Interviewer: What surface does this minibinder cover?

Designer: It lies across the strands and adjoining loops of an IrrE N-terminal-like domain-containing protein from Weissella, where aromatic and aliphatic side chains sit among acidic ones. All structures and outcomes here come from computation, not experiment.

Interviewer: The target sequence is: MIPNNLEEVEALLDMKIYQAGIQLFEDEWESDDPDVAFRTNDDEYLIIMNTNFKTPYTRVHRKAHEFSHTLYSDIQHGEAYHFSPYLRNKDEVVANHGGIKILTEIIYHEMPLEERDWMKFMDVMNLPIEYESIVQECVRTA

The starting binder, 65 residues long, is: GDMEIKVMIVYLKKQLEEKSSPSTMVSAVELAIEILAASDDLESPDAIELMKVIEEVIEYIKENQ

Computed backbone of the complex, before any changes:
């Protein structure tokens, strides 16, 4: 059963980010400034969520996307990767897939296959139809 | 670029707030200066803000060494 309230999912996601040694910040930037993943000279990773970001995507999905960047993108020292779900470059494709995989594992890992509702996941996360195949795969294999 | 400057403003302010070690603060300042040096517009509001925060961190380091 996927919760209609994403607070528990986000709390588990935050715990995973913390356990990975990644600093998680919030700030109020301009409404068109995206969320960011960043790598310092000391090989620390940061995620900064823009609390004013105007986007149809849920905060928990956006955060999972940036966390996926820190895990699977080759962020250079002093380089910022930002939430850009419409870009087709390798790093954004990987981050989109990895973010969905992380979230579906949190939600469905211990749930029997017959109870996993990928359409409900799409609805709760407000995901566009382009995500259907990734979500179906990640939900099935969680 | 623009986003790197915004990130460094947040990061440096956090180092001050947490009273991080001098070596951490020096490393963060060096990175911030590097990002500013690569910028095309040092007169932007974000670049000016980052320069001010750098000065605050340097002053903190001087006072606490």
């Amino acid at each position: 059963m996927i919760p209609n309230n994403l607070e528990e999912v986000e709390a588990l996601l935050d715990m995973k980010i913390y356990q990975a040694g990644i600093q998680l910040f919030e700030d109020e930037w301009e409404s068109d400034d995206p969320d960011v993943a960043f790598r310092t000279n000391d090989d620390e990773y940061l995620i900064i969520m823009n609390t004013n970001f105007k986007t149809p995507y849920t905060r928990v999905h956006r955060k999972a996307h940036e966390f996926s960047h820190t895990l699977y993108s080759d962020i250079q020292h002093g380089e910022a990767y930002h939430f850009s779900p419409y870009l087709r470059n390798k790093d954004e494709v990987v981050a989109n897939h990895g973010g969905i995989k992380i979230l579906t594992e949190i939600i469905y890992h211990e749930m029997p296959l017959e109870e996993r509702d990928w359409m409900k996941f799409m609805d709760v996360m407000n995901l566009p139809i382009e995500y259907e195949s990734i979500v179906q795969e990640c939900v099935r294999t969680a | 670029g623009d986003m790197e400057i915004k990130v460094m403003i947040v990061y440096l302010k956090k180092q001050l707030e947490e009273k991080s070690s001098p070596s951490t603060m020096v490393s963060a300042v060096e990175l911030a200066i590097e990002i500013l040096a690569a910028s095309d517009d040092l007169e932007s509001p974000d670049a000016i803000e980052l320069m001010k925060v750098i000065e605050e961190v340097i002053e903190y380091i001087k006072e606490n060494q």

How do they meet?

Designer: The binder's first helix runs over target Phe25, Trp29, Phe38 and Ile48. Its second helix also reaches Phe38, along with the target loop carrying Asn41 and Asp42. Each variant is compared with its parent, the best design so far.

Interviewer: Should V10F+Y11F+K14S be considered a downgrade from the starting design?

Designer: Yes, a predicted downgrade. In the first helix, Phe10 loses valine's contact with target Trp29, and the short Ser14 hardly reaches target Phe25. Binder Phe11 packs as tyrosine does. Poorer coverage of the target's aromatic rings may be the cost.

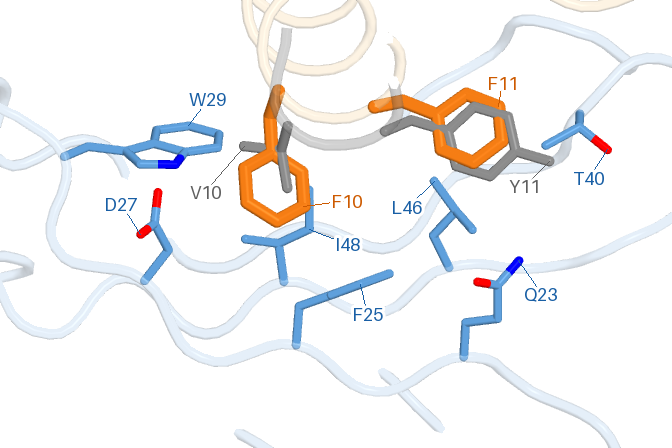
V10F+Y11F near target Phe25, Trp29 and Leu46, with old side chains gray, new ones orange and target residues blue. These views use one predicted model apiece and draw its polar contacts as dashes; some don't hold up in repeat predictions, and the text doesn't count them.

Interviewer: What is the expected effect of E4V+V10A+L31I on binding?

Designer: It is expected to diminish binding sharply, and no reliable pose emerges. In the parent, Glu4 hydrogen-bonds to the backbone of target Ala80, while Val10 and Leu31 cover hydrophobic patches. Valine's side chain cannot make that bond and alanine covers less, so several losses may combine.

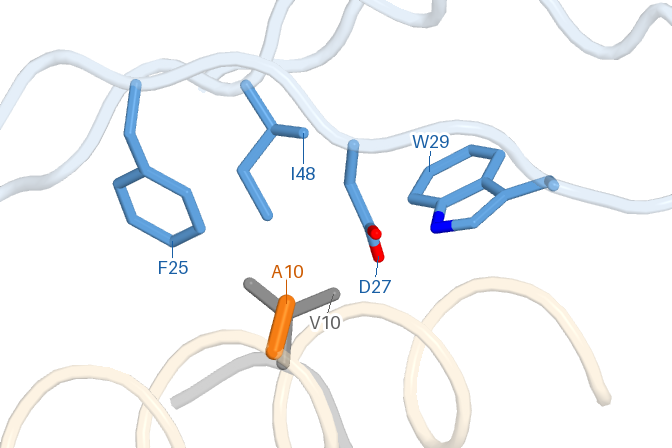
V10A beside target Phe25, Asp27, Trp29 and Ile48.

Interviewer: Is M3L+V7A+K14I favourable or unfavourable for binding?

Designer: Favourable, by prediction, and it becomes the parent. Binder Leu3 leaves target Trp29, keeps Pro34 and gains Val36 and His82. Binder Ala7 retains target Phe38 but gives up Ile48, and Ile14 takes over from lysine against target Phe25. Some packing by binder Val10 and Tyr11 disappears. A better-seated leucine may outweigh that, though its contribution isn't isolated.

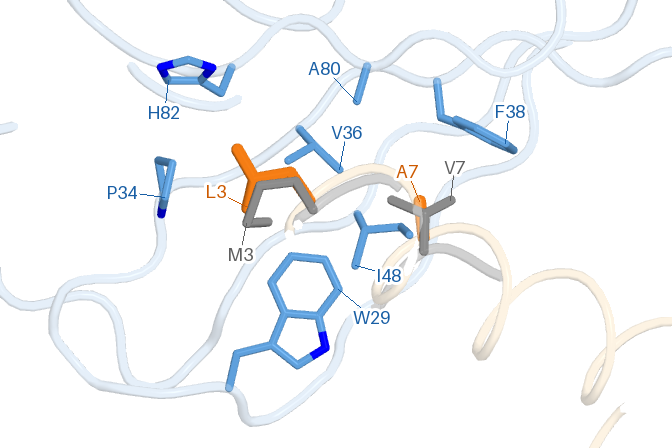
M3L+V7A among target Pro34, Val36, Phe38 and His82.

Interviewer: Is L3P+Y11P+L31T a step down from this parent?

Designer: Yes, a large predicted one, with no dependable placement on the target. Prolines lack the backbone hydrogen a helix uses and may distort the first helix. Threonine also shortens the binder side chain that rests on target Thr40, Asn41 and Gly78.

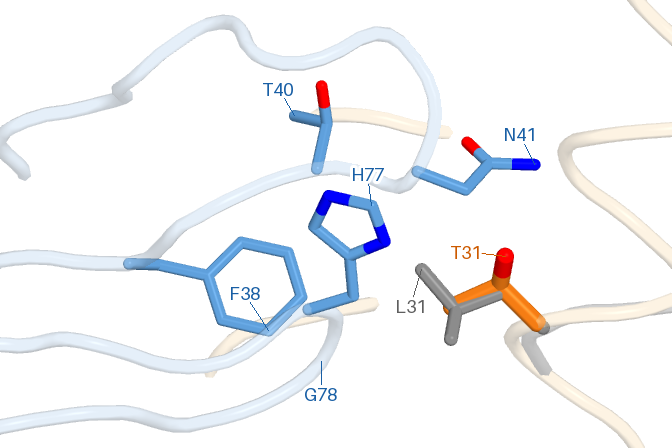
L31T laid onto the parent's pose, near target Thr40, Asn41 and Gly78.

Interviewer: What should Y11F+I14M do to binding?

Designer: Essentially no effect is expected, so the parent stays. Binder Phe11 keeps target Thr40 and adds Leu46, while Met14 keeps target Phe25 and adds Gln23. Binder Val10 trades target Asp27 for Phe25. Both mutations preserve hydrophobic packing, and the tyrosine hydroxyl seems dispensable in this setting.

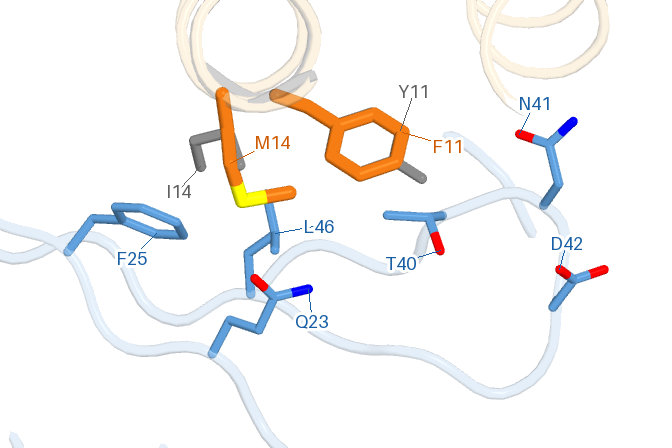
Y11F+I14M with target Gln23, Phe25, Thr40 and Leu46.

Interviewer: Would you call M8I+T24K favourable or unfavourable?

Designer: Favourable in the predictions, and both mutations carry forward. Binder Ile8 lies against target Phe38, as methionine does. In the second helix, Thr24 has no steady partner, whereas Lys24 forms a salt bridge with target Glu44. Binder Tyr11 also regains target Leu46, and Ser27 its hydrogen bond to target Asp42. The new charge pair is a plausible cause, but isoleucine may contribute.

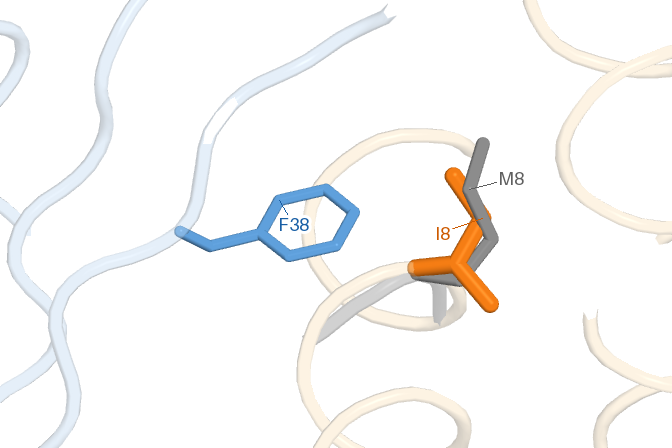
M8I beside target Phe38.

Interviewer: Does A7E+Y11K count as a downgrade?

Designer: Yes, a severe one as modelled, without a convincing pose. Glutamate puts a charge where the small Ala7 meets target Phe38. Lysine removes the ring that covers target Thr40 and Leu46, along with tyrosine's hydrogen bond to target Glu44. Burying charges on this surface is probably costly.

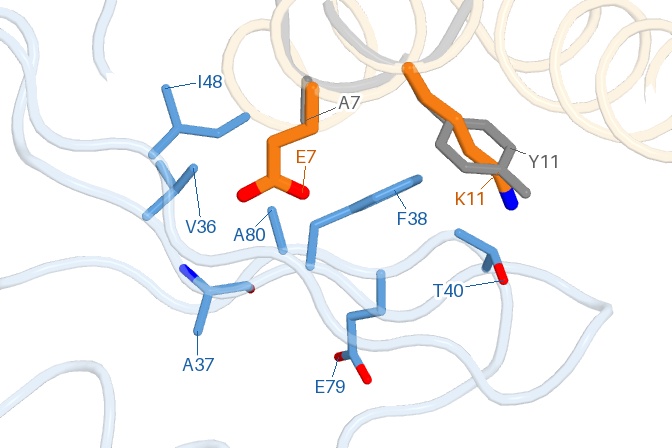
A7E+Y11K laid onto the parent's pose, near target Phe38, Thr40 and Ile48.

Interviewer: What effect is expected from I8M+I14K+L31E?

Designer: About none is predicted, and the parent is retained. Binder Met8 and Lys14 still meet target Phe38 and Phe25, respectively. Binder Glu31 gives up leucine's contacts with target Phe38 and Gly78 but hydrogen-bonds to the backbone of Asn41. With added packing from binder Glu4, Val10 and Tyr11, gains and losses may cancel.

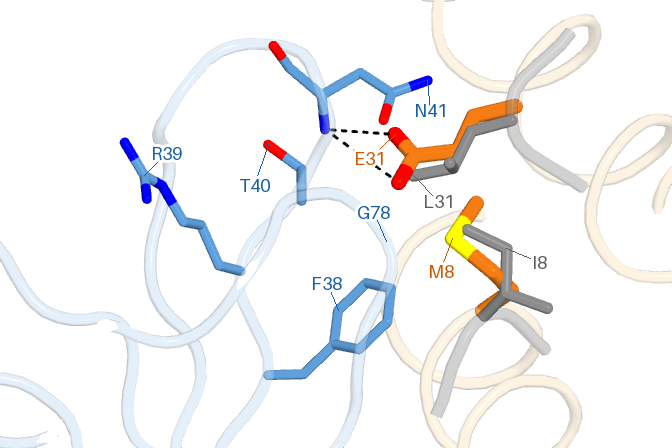
I8M+L31E near target Phe38, Thr40, Asn41 and Gly78.

Interviewer: State whether L3A+A7K+Y11W is favourable or unfavourable.

Designer: Strongly unfavourable, by prediction, and the binder finds no trustworthy pose. Alanine offers less to target Pro34, Val36 and His82, lysine brings length and charge next to target Phe38, and tryptophan needs more room than tyrosine. Any of these could spoil the fit.

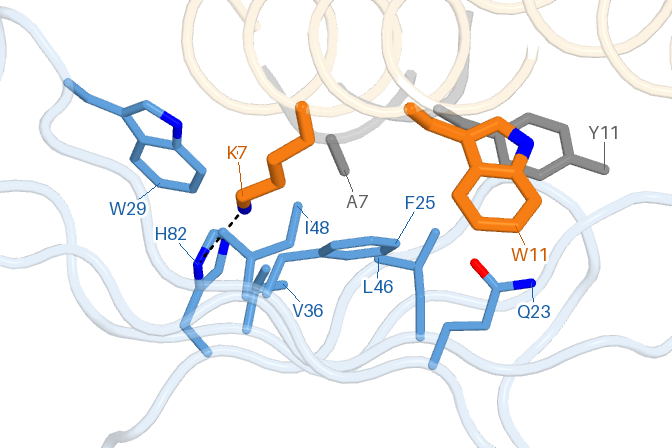
A7K+Y11W with target Phe25, Trp29, Val36 and Leu46.

Interviewer: Should we regard E4R+I8L+K24Q as a downgrade?

Designer: Yes, a large computed downgrade. Binder Arg4 gains a salt bridge to target Glu79 but loses the backbone hydrogen bond to Ala80, and Gln24 drops the bridge to target Glu44. Binder Leu8 stays on target Phe38, while Ile35 leaves it and Leu31 leaves target Thr40. The new charge pair apparently cannot make up for all that.

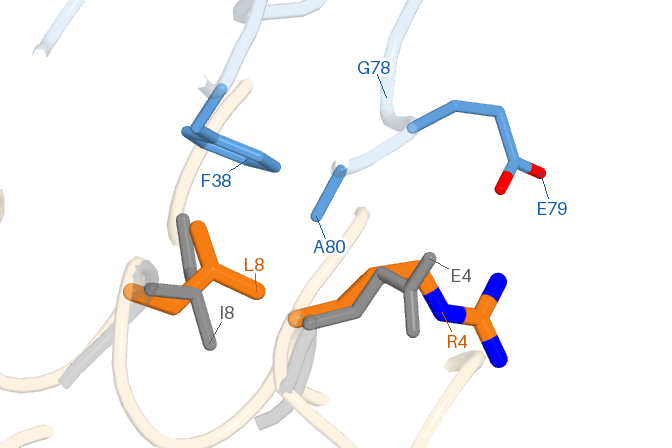
E4R+I8L beside target Phe38, Glu79 and Ala80.

Interviewer: How is L3Y+E4R+I35L expected to affect binding?

Designer: It is expected to weaken binding greatly. Binder Tyr3 keeps leucine's partners, but Arg4 again exchanges the bond to target Ala80 for a bridge to Glu79. Binder Leu35 loses target Phe38 and only grazes Gly78. Both arginine variants lose the backbone bond and the packing from position 35, so either could matter.

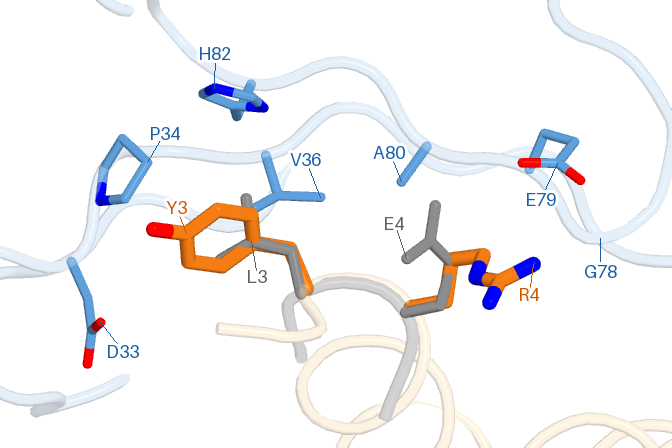
L3Y+E4R near target Pro34, Glu79, Ala80 and His82.

Interviewer: Is K6R+L31P+I35V favourable or unfavourable?

Designer: Very unfavourable, as modelled. Binder Arg6 preserves the salt bridge to target Asp33. In the second helix, Pro31 holds only target Asn41, losing Phe38, Thr40 and Gly78, and the shorter Val35 no longer reaches target Phe38. Lost packing and proline's strain on that helix are the likelier causes.

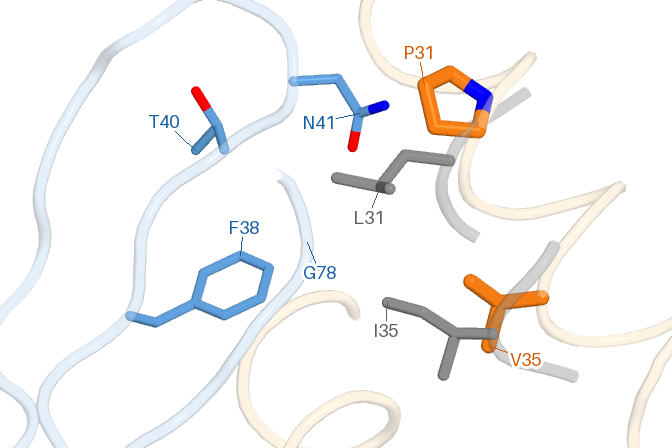
L31P+I35V with target Phe38, Thr40, Asn41 and Gly78.

Interviewer: Would K6E+I14T+S27K be a step down?

Designer: Yes, a predicted step down. Binder Glu6 hydrogen-bonds to target Ser31 but sets a negative charge beside target Asp33, where lysine makes a salt bridge. Binder Thr14 still touches target Phe25, and Lys27 swaps some of serine's hydrogen bonding for a bridge to target Asp42. Repulsion at position 6 is a reasonable suspect.

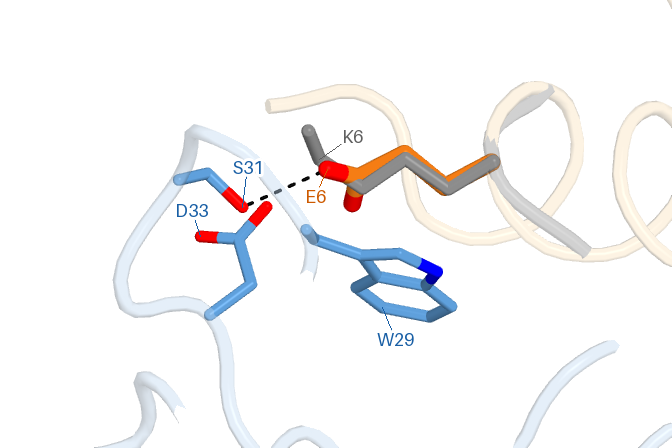
K6E beside target Trp29, Ser31 and Asp33.

Interviewer: What is the expected effect of E4L+K6P+I14Q?

Designer: Much weaker binding is expected, with no settled pose. Leucine cannot reproduce glutamate's bond to target Ala80, and proline cannot pair with target Asp33. Glutamine also makes the partner of target Phe25 more polar. The first helix may lose its hold near its start.

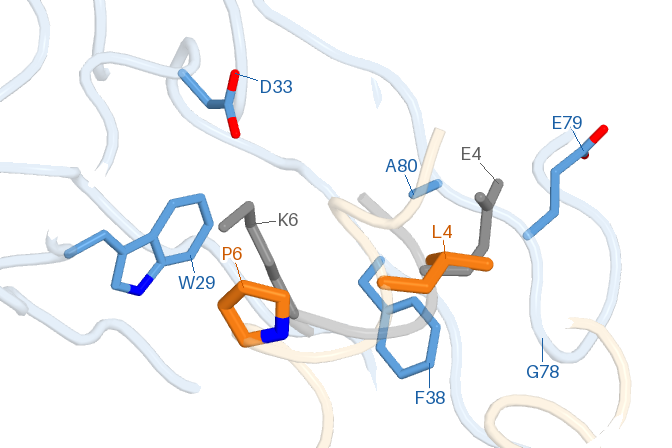
E4L+K6P with target Trp29, Asp33, Glu79 and Ala80.

Interviewer: Does K6P+I14L+S27P look favourable or unfavourable?

Designer: Unfavourable in the predictions. Binder Pro6 keeps target Trp29 but loses the bridge to Asp33, and Pro27 forfeits the hydrogen bonds to target Asn41 and Asp42. Binder Leu14 remains on target Phe25. Extra packing by binder Leu3 and Val10 seems insufficient to offset the missing polar contacts or any helix strain.

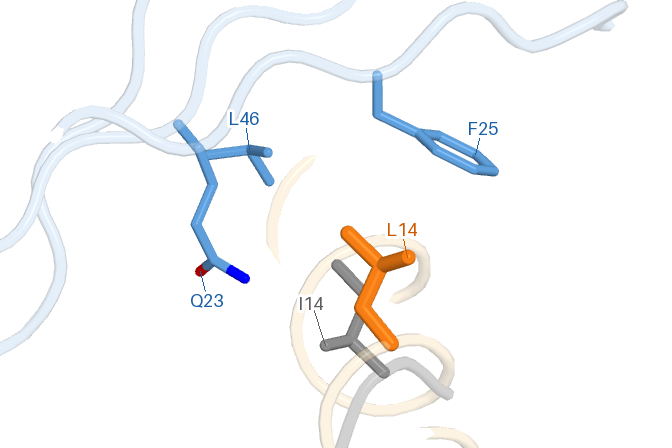
I14L near target Gln23, Phe25 and Leu46.

Interviewer: Is L3A+I8N+S27N a downgrade from the parent?

Designer: Yes, a steep predicted one. Binder Ala3 keeps only target His82, Asn8 scarcely meets target Phe38, and Ile35 loses that ring too. Binder Asn27 retains a backbone hydrogen bond to target Asn41 but none to Asp42. Stripping hydrophobic cover from the strands probably accounts for much of it.

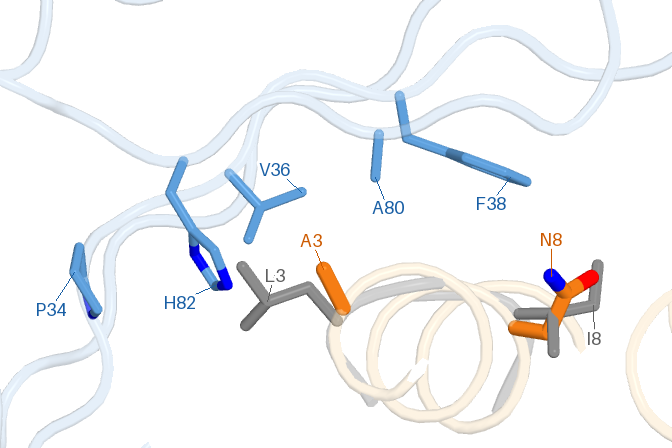
L3A+I8N among target Pro34, Val36, Phe38 and His82.

Interviewer: What should we expect from I14K+E18D+L31E?

Designer: It is expected to enhance binding, and it becomes the parent. Binder Lys14 rests on target Phe25, presumably through its aliphatic stem. Binder Glu31 again trades target Phe38 and Gly78 for a hydrogen bond to the Asn41 backbone, while binder Glu4, Val10 and Tyr11 gain packing. The earlier, neutral I8M+I14K+L31E shows the same shifts, so contacts don't explain the difference. It could come from keeping Ile8 or from Asp18, although binder position 18 has no steady target contact before or after.

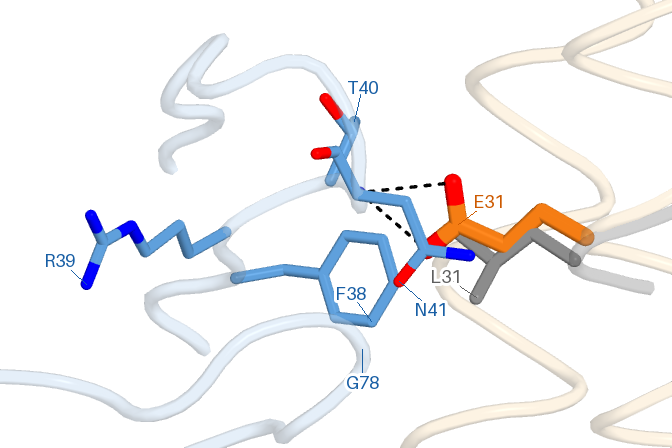
L31E beside target Phe38, Thr40, Asn41 and Gly78.

Interviewer: Is K6R+A7S+E31A favourable or unfavourable?

Designer: Strongly unfavourable, by prediction. Binder Arg6 keeps the bridge to target Asp33, and Ser7 still meets target Phe38, though with a polar hydroxyl. Binder Ala31 loses target Thr40 and the bond to the Asn41 backbone. That loss and the cost of burying serine may both contribute.

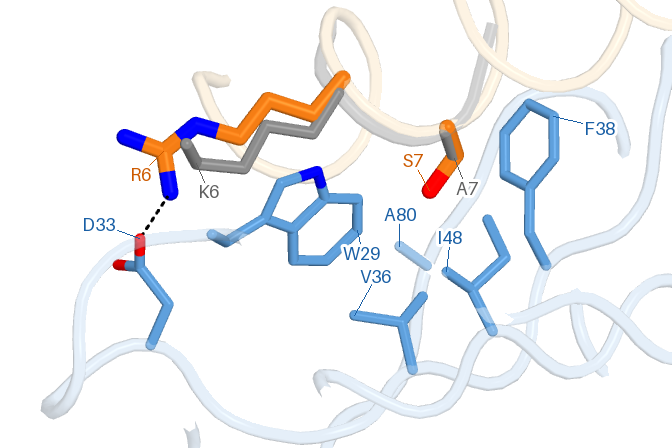
K6R+A7S near target Trp29, Asp33 and Phe38.

Interviewer: Which design comes out best overall?

Designer: The one carrying M3L+V7A+M8I+E18D+T24K+L31E, with position 14 back at its original lysine. It is predicted to bind far better than the starting design, and its interface is modelled with confidence.

Its sequence is: GDLEIKAIIVYLKKQLEDKSSPSKMVSAVEEAIEILAASDDLESPDAIELMKVIEEVIEYIKENQ

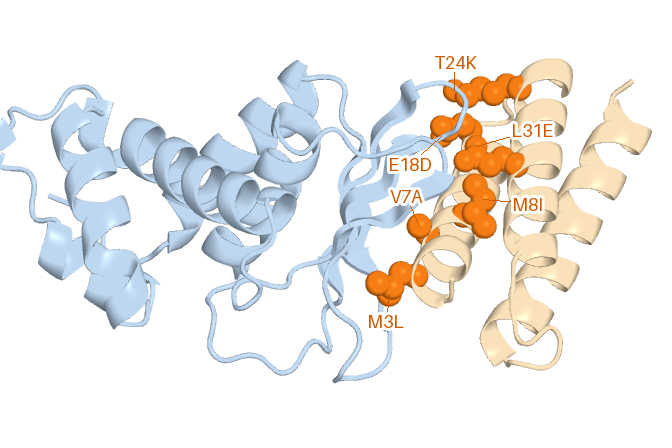
The whole final complex, with the target pale blue, the binder pale orange and side chains that differ from the start as orange spheres.

Interviewer: What does this target want from a binder?

Designer: The predictions favour a hydrophobic centre around target Phe38, supplied by a small Ala7 with Ile8 and Ile35 alongside. Binder Leu3 covers target Pro34, Val36 and His82, Val10 covers target Phe25 and Ile48, and tyrosine or phenylalanine at 11 covers target Thr40 and Leu46. Binder position 14 accepts several side chains long enough to reach target Phe25.

Around that centre, they favour specific polar partners. Binder Glu4 and Glu31 bond to the target backbone at Ala80 and Asn41, binder Lys6 and Lys24 pair with target Asp33 and Glu44, and binder Ser27 bonds to target Asp42.

Because the mutations come in groups, these preferences are inferences. With that limit, the predictions argue against prolines in either helix, charged or polar residues at binder position 7, an acid at 6, alanine at 3, 10 or 31, and replacing Glu4, even with an arginine that gains a salt bridge.